Student: How does a binder cover a site where greasy side chains lie among charges and exposed backbone, without burying polar groups unpartnered? The target is a glycosyl transferase family 28 C-terminal domain-containing protein, and the design is an 83-residue minibinder.

Target: MIFVTVGSVAPFDELIEKVDLLAGAQGETRIKDPIIQIGNGKYIPQNGRWFRFETDLSRYYMDADLIITHNGAGTLFEILPLGKKVIVVPNPNTVQLENIDIVIKLAKEGHIIPCFKVEALEGALKKAEKWIPVPYEKPICRMHELISQYLLGSPKKH

Starting binder: MLTPEQREERRRFYRFLRRLLRGRGFPDDEIIFQLAMYSFRYDANGSVIFYDHNTKEEFRITDPARVAKLRKAIDDAADKAER

Co-folded model of the target and the binder:
């Protein structure tokens, strides 16, 4: 099963339209029977099941053989620990530079397949057929401790 | 969808975080991870909420004096970037 999600906030109709086109097509890069979270998008898929919002996407992630997603941090960090094949398509309408840097880094480390333009999706799908993700290890983040230490004014010293 | 003002506020905050992490000796590669895993917002009462997307934990700063100190630090980091 292929699961496609653009999250629940920003629309990404360009990706949904491309997925739908490939789901209705024939050939090697066909997307067979996708399940598509369209969020706030206006485009309604014709060639797959779709929904806008669900509180828990875990079953879709676990059942998927491939996930096609946007570059939302929440979505990425939910999927990465699961060891799934993931194609990440940054949403050009909402992306900030910091969010592109993480996609480049994750791709370089072998955790995801980057797809920087919707037009490149067919090539990314073909790459995904033989691709095996490098395992992602959850880092420990202490940002709240660093900010708290800053706000308490711990003296630095010489 | 964020308004232009909200996007600029977000950029100022991430600029401050980048400077903070560099000041604590984090390498640029690790800074990319930290900025991607971590987001912030103001709630309706003006508290600052930090969210770690990797652990799904929230950290709240509710004390007005601490919020004011954080906002000043964000402004000071932005002023340095503007010259």
């Amino acid at each position: 099963m292929i699961f496609v999600t653009v999250g629940s906030v920003a629309p990404f109709d360009e990706l949904i339209e491309k997925v739908d086109l490939l789901a209705g097509a024939q050939g090697e890069t066909r997307i067979k029977d996708p399940i598509i979270q369209i969020g706030n998008g206006k485009y309604i898929p014709q060639n797959g099941r779709w929904f806008r919002f669900e509180t828990d996407l875990s079953r879709y992630y676990m059942d998927a053989d491939l996930i096609i997603t946007h570059n939302g941090a929440g979505t990425l960090f939910e999927i990465l620990p699961l060891g799934k094949k993931v194609i990440v398509v940054p949403n050009p309408n909402t992306v900030q530079l910091e969010n592109i840097d993480i996609v480049i880094k994750l791709a370089k480390e072998g955790h995801i397949i980057p797809c920087f333009k919707v037009e490149a999706l067919e090539g990314a799908l073909k790459k995904a057929e033989k691709w095996i993700p490098v395992p992602y290890e959850k880092p420990i983040c202490r940002m709240h401790e660093l900010i708290s230490q800053y706000l308490l004014g711990s003296p630095k010293k010489h | 969808m964020l308004t232009p003002e909200q996007r600029e506020e977000r950029r100022r905050f991430y600029r401050f975080l980048r400077r903070l992490l560099r000041g604590r000796g984090f390498p640029d590669d690790e800074i990319i991870f930290q900025l991607a895993m971590y987001s912030f917002r103001y709630d309706a009462n003006g508290s600052v909420i930090f969210y770690d997307h990797n652990t799904k934990e929230e950290f709240r700063i509710t004390d007005p004096a601490r919020v004011a100190k954080l906002r000043k630090a964000i402004d000071d980091a932005a002023d340095k970037a503007e010259r």

Tutor: It has to match each patch. Binder helix 1 lies against target M143, L146, I147 and Y150, while helix 2 meets target F77, I102 and K105. All structures and binding effects here are computed, not measured.

Student: The first mutant has R18→A and D29→P. Binder R18 grazes target E98, and D29, in helix 2, forms a salt bridge with target K105. Does it gain or lose affinity?

Tutor: It loses predicted affinity, and no reliable pose emerges. Proline removes the charge and may strain the helix, but the two changes cannot be separated.

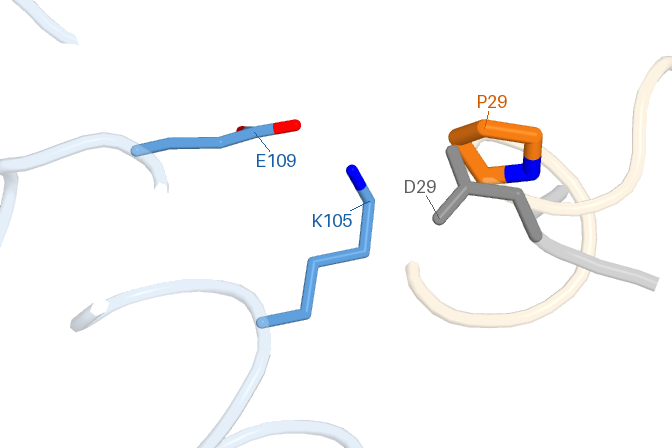
D29→P beside target K105 and E109, with the old side chain gray, the new one orange and target residues blue. In every panel, a dashed line is a polar contact in that particular model; the discussion ignores those that don't recur across predictions.

Student: Are M1→F, R18→W and R66→K likely to hurt? The old residues only brush the target, at N93, E98 and L151/L152 respectively.

Tutor: No, predicted binding stays about the same, so the start remains the parent. F1 reaches target V9 and K66 meets target L151, while W18 finds no lasting partner. These peripheral contacts seem to add little.

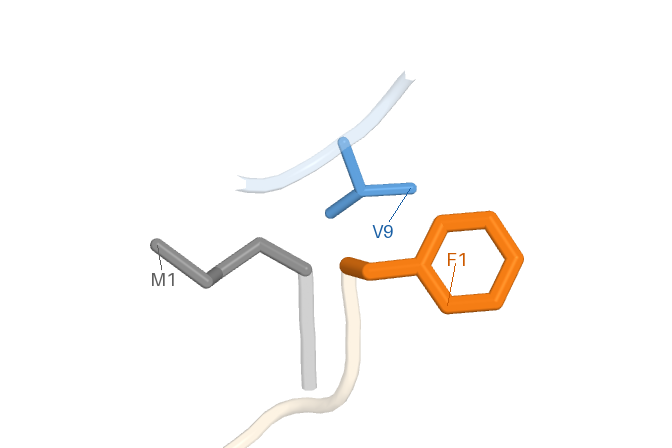
M1→F near target V9, with the old binder laid onto the new pose.

Student: How does L17→Q compare with the parent? This helix 1 leucine rests on target M143 and I147.

Tutor: It outperforms the parent in predicted affinity and replaces it. Q17 keeps target M143, while binder F13 picks up target I147 and binder Q34 gains target R142 and M143. Glutamine may preserve enough packing while letting its neighbours settle, although binder H53 and I61 each give up a contact.

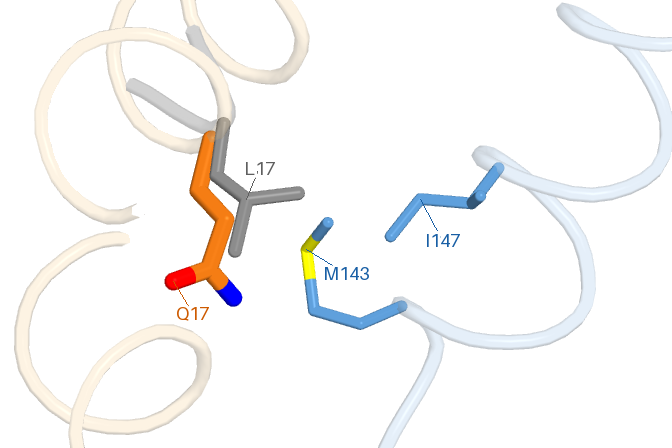
L17→Q beside target M143 and I147.

Student: Do F16→Q, L20→K and I61→V make the binder less effective? F16 covers target I147 and Y150, L20 covers target L146 and I147, and I61 skims target L151.

Tutor: Yes, far less effective in the prediction, with no dependable pose. Putting an amide and a charge on helix 1 probably spoils its hydrophobic face.

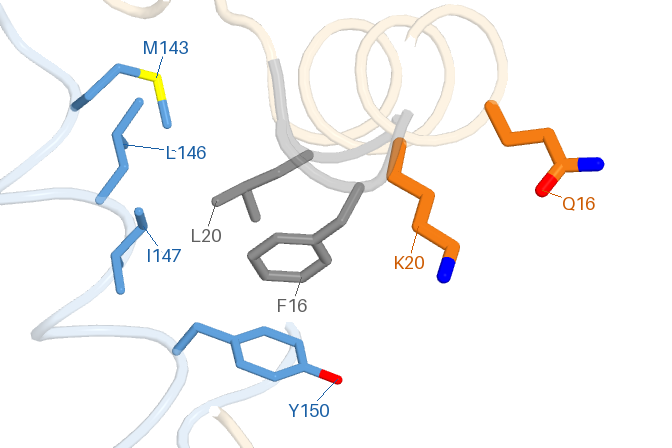
L20→K and F16→Q, laid onto the parent's pose, near target M143, L146, I147 and Y150.

Student: Is affinity gained or lost with L20→F, D29→W and D52→W? L20 touches target L146 and I147, D29 pairs with target K105, and D52, in strand 2, touches target C141.

Tutor: Much of the predicted affinity is lost, and the binder cannot be placed with confidence. Three bulky rings may crowd the interface, and tryptophan cannot keep the salt bridge.

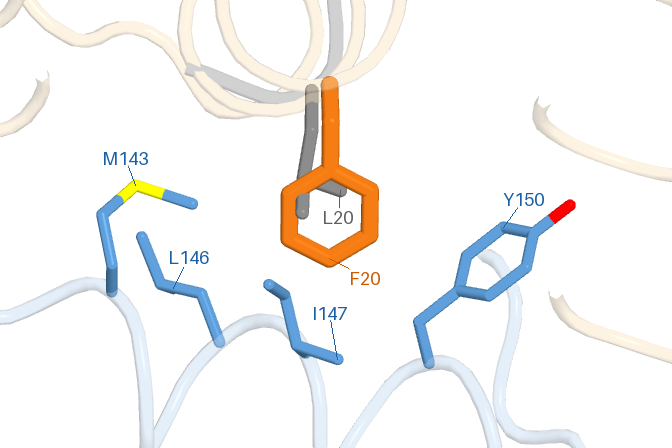
L20→F, laid onto the parent's pose, near target M143, L146, I147 and Y150.

Student: Would F16→M and R24→Y hurt? In helix 1, F16 lies on target I147 and Y150, and R24 on target L146.

Tutor: Yes, they are predicted to hurt. Y24 still meets target L146, but M16 has no stable contact. A flexible methionine may be a poor substitute for the broad ring.

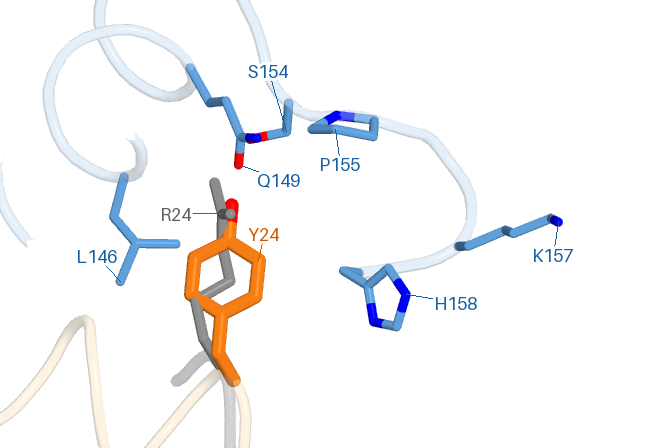
R24→Y with target residues including L146 and Q149.

Student: How does Q34→V with M37→I compare? In helix 2, Q34 hydrogen-bonds to the target backbone at I140 and R142, and M37 touches target F77, P139 and C141.

Tutor: It falls short of the parent in modelled affinity. V34 touches target C141 and M143, while I37 keeps only target F77 and P139. Valine's side chain cannot make those hydrogen bonds, and two beta-branched residues may also weaken the helix.

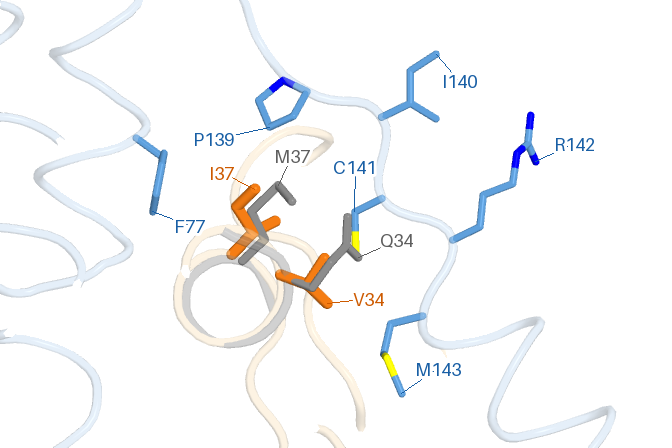
Q34→V and M37→I beside target F77 and P139 through M143.

Student: Do G23→E, H53→Y and F59→R make it less effective? G23 has no steady partner, loop residue H53 touches target A73 and G74, and F59, in strand 3, touches target H144.

Tutor: No, it is predicted to be more effective, and becomes the parent. Y53 extends to target F77, R59 adds a hydrogen bond to target H144, and E23 stays free. Either new contact could explain the gain.

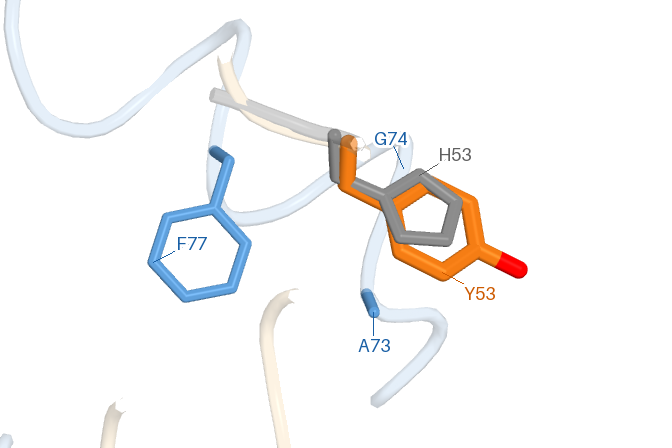
H53→Y beside target A73, G74 and F77.

Student: Does F16→I with K56→R gain or lose affinity? F16 sits against target Y150, and K56, in strand 3, forms a salt bridge with target E78.

Tutor: Computed affinity drops sharply, leaving no trustworthy pose. Arginine keeps the positive charge, so losing the ring is the likelier cause, though neither change is isolated.

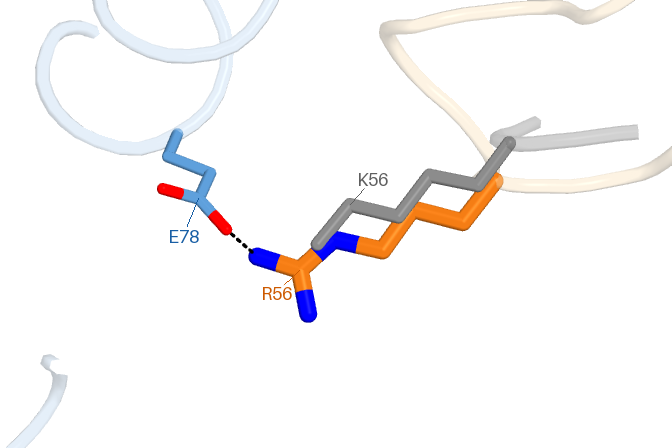
K56→R beside target E78.

Student: Are F16→Y, Y53→Q and N54→S likely to hurt? F16 meets target Y150, and Y53 covers target A73, G74 and F77. N54 touches target K138 and hydrogen-bonds to the backbone of target P139.

Tutor: Yes, predicted binding suffers badly. Y16 lies on target I147 instead, and Q53 loses target F77. S54 reaches that ring but lacks the backbone bond. Disturbed aromatic packing in two places may be responsible.

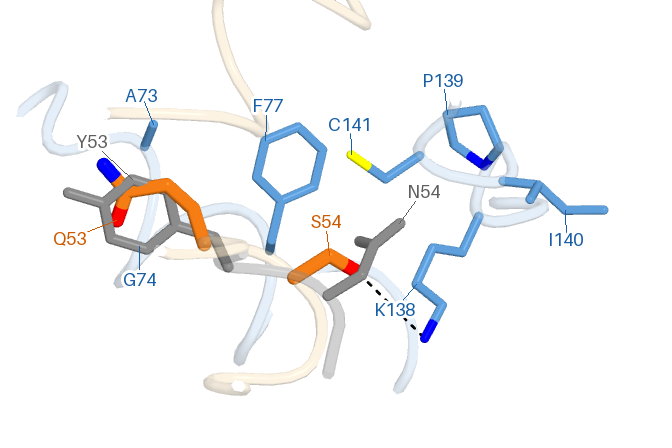
N54→S and Y53→Q near target A73, G74, F77, K138 and P139.

Student: How do D29→Y, I32→S and F33→I compare with the parent? D29 pairs with target K105, I32 touches target D101, I102 and K105, and F33 nestles among target F77, I102, K105, L106, Y136 and P139.

Tutor: The mutant falls far short in predicted affinity. Y29 touches target K105 without a salt bridge, S32 hydrogen-bonds to target D101 and the E98 backbone, and I33 makes only glancing contact. The new bonds apparently cannot repay the lost charge pairing and packing.

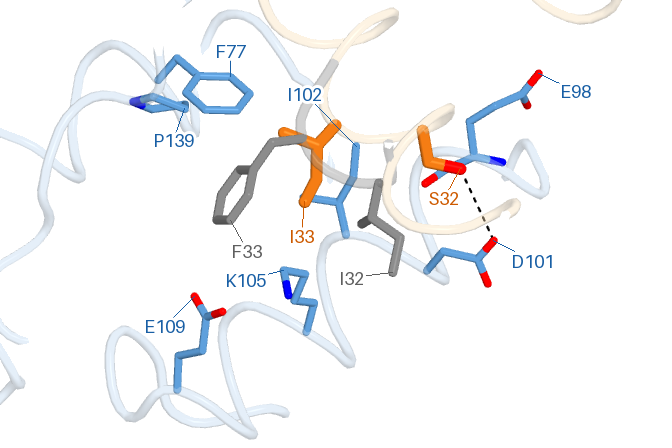
F33→I and I32→S near target F77, E98, D101, I102 and K105.

Student: Do F33→T and N54→L make it less effective? F33 occupies that same pocket, while N54 meets target K138 and the P139 backbone.

Tutor: No, it is modelled as more effective, and both changes carry forward. T33 hydrogen-bonds to target K105 and touches target P139. L54 covers target F77, K138 and P139, and binder E30 gains a salt bridge with target R142. Leucine may replace some of the ring's packing while threonine supplies a polar partner.

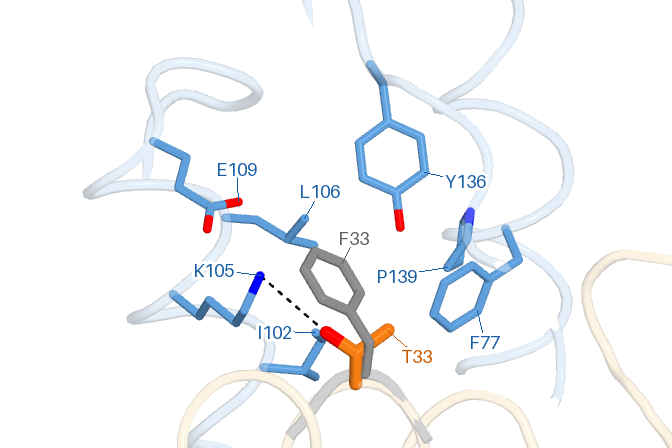
F33→T among target F77, I102, K105, Y136 and P139.

Student: Is affinity gained or lost with Y14→L, T33→M and M37→P? Y14 has no regular contact, T33 bonds to target K105, and M37 touches target F77, P139 and C141.

Tutor: The predicted loss is large, and the binder shifts. L14 stays free, M33 touches target K105, L106 and Y136 without the hydrogen bond, and P37 loses target C141. Proline may well distort helix 2.

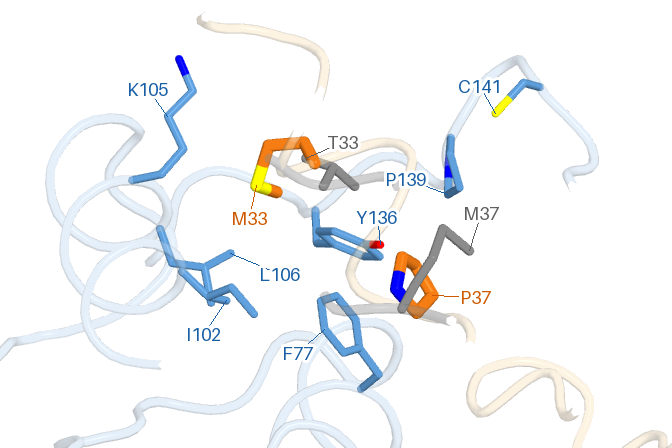
T33→M and M37→P near target F77, K105, L106, Y136, P139 and C141.

Student: Would Y51→I, E58→Q and I61→V hurt? Of these strand residues, only I61 has a steady partner, target L151.

Tutor: No, they are expected to help, and this mutant becomes the parent. V61 keeps target L151, I51 grazes target H144, and Q58 stays free. The contacts do not explain the gain.

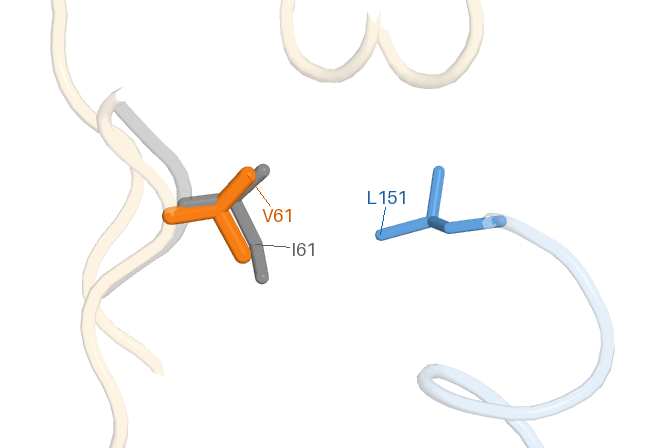
I61→V beside target L151.

Student: How do F16→L, E30→Q and Q34→Y compare? F16 covers target I147 and Y150, E30 now only brushes target R142, and Q34 bonds to the target backbone at I140 and R142.

Tutor: Predicted affinity falls far below the parent's, and the pose moves. L16 ends up on target L151, Q30 skims target M143, and Y34 lies across target C141, M143, H144 and I147. Losing both the backbone bonds and the phenylalanine may let the binder slide.

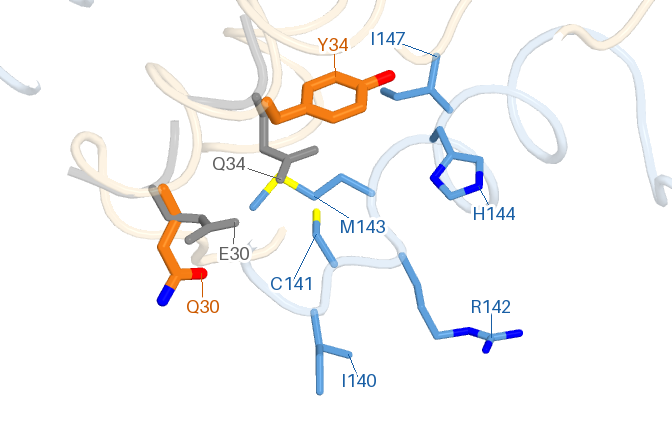
Q34→Y and E30→Q near target I140 through H144 and I147.

Student: Do D52→S and E57→G make it less effective? D52 touches target C141, and E57 rests on target H144, bonding to it through the binder backbone.

Tutor: Yes, less effective by the prediction. S52 and G57 hardly reach those partners, and binder Y53 loses target F77. Smaller residues may loosen the strands that support its loop.

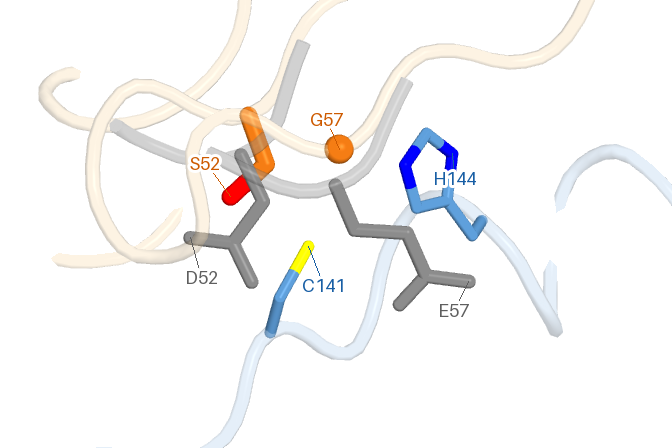
D52→S and E57→G beside target C141 and H144.

Student: Does Q17→E with Q34→S gain or lose affinity? Q17 touches target M143, and Q34 holds the target backbone at I140 and R142.

Tutor: It loses a great deal of predicted affinity. E17 still meets target M143, but S34 only grazes target C141 and M143, and binder Y38 lets go of target H144. Serine is probably too short for the backbone bonds, and a charge beside methionine may cost more.

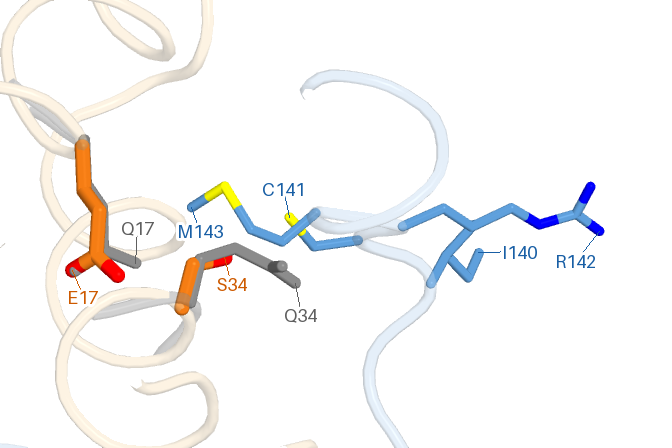
Q34→S and Q17→E beside target I140 through M143.

Student: Which design is best overall?

Tutor: The one carrying L17→Q, G23→E, F33→T, Y51→I, H53→Y, N54→L, E58→Q, F59→R and I61→V. Its predicted binding is far better than the start's, with a confidently modelled interface.

Final binder: MLTPEQREERRRFYRFQRRLLRERGFPDDEIITQLAMYSFRYDANGSVIFIDYLTKEQRRVTDPARVAKLRKAIDDAADKAER

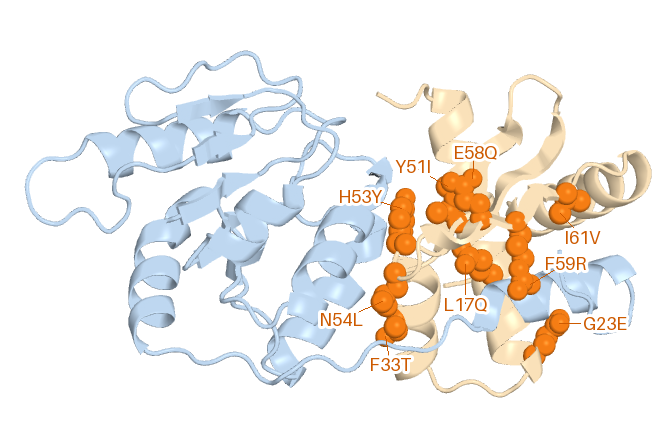
The final complex, with the target pale blue, the binder pale orange and side chains that differ from the start as orange spheres.

Student: What does this target want from a binder?

Tutor: The predictions favor a hydrophobic face, binder F16, L20 and L21, against target M143, L146, I147 and Y150. Every mutant replacing F16 fares worse, though none changes it alone. Beside it, neutral Q17 is the only gain traced to a single change.

They also favor well-placed polar groups: binder Q34 reaching the target backbone at I140 and R142, and binder D29 and T33 meeting target K105. Around target F77 and P139, they favor nonpolar or aromatic packing from binder M37, Y53 and L54, with binder Y38, E57 and R59 gathered at target H144.

They disfavor proline in helix 2, charge or extra bulk at binder position 20, replacing D29 or Q34, and trimming D52 and E57. Those warnings come from combined changes, so each remains an inference.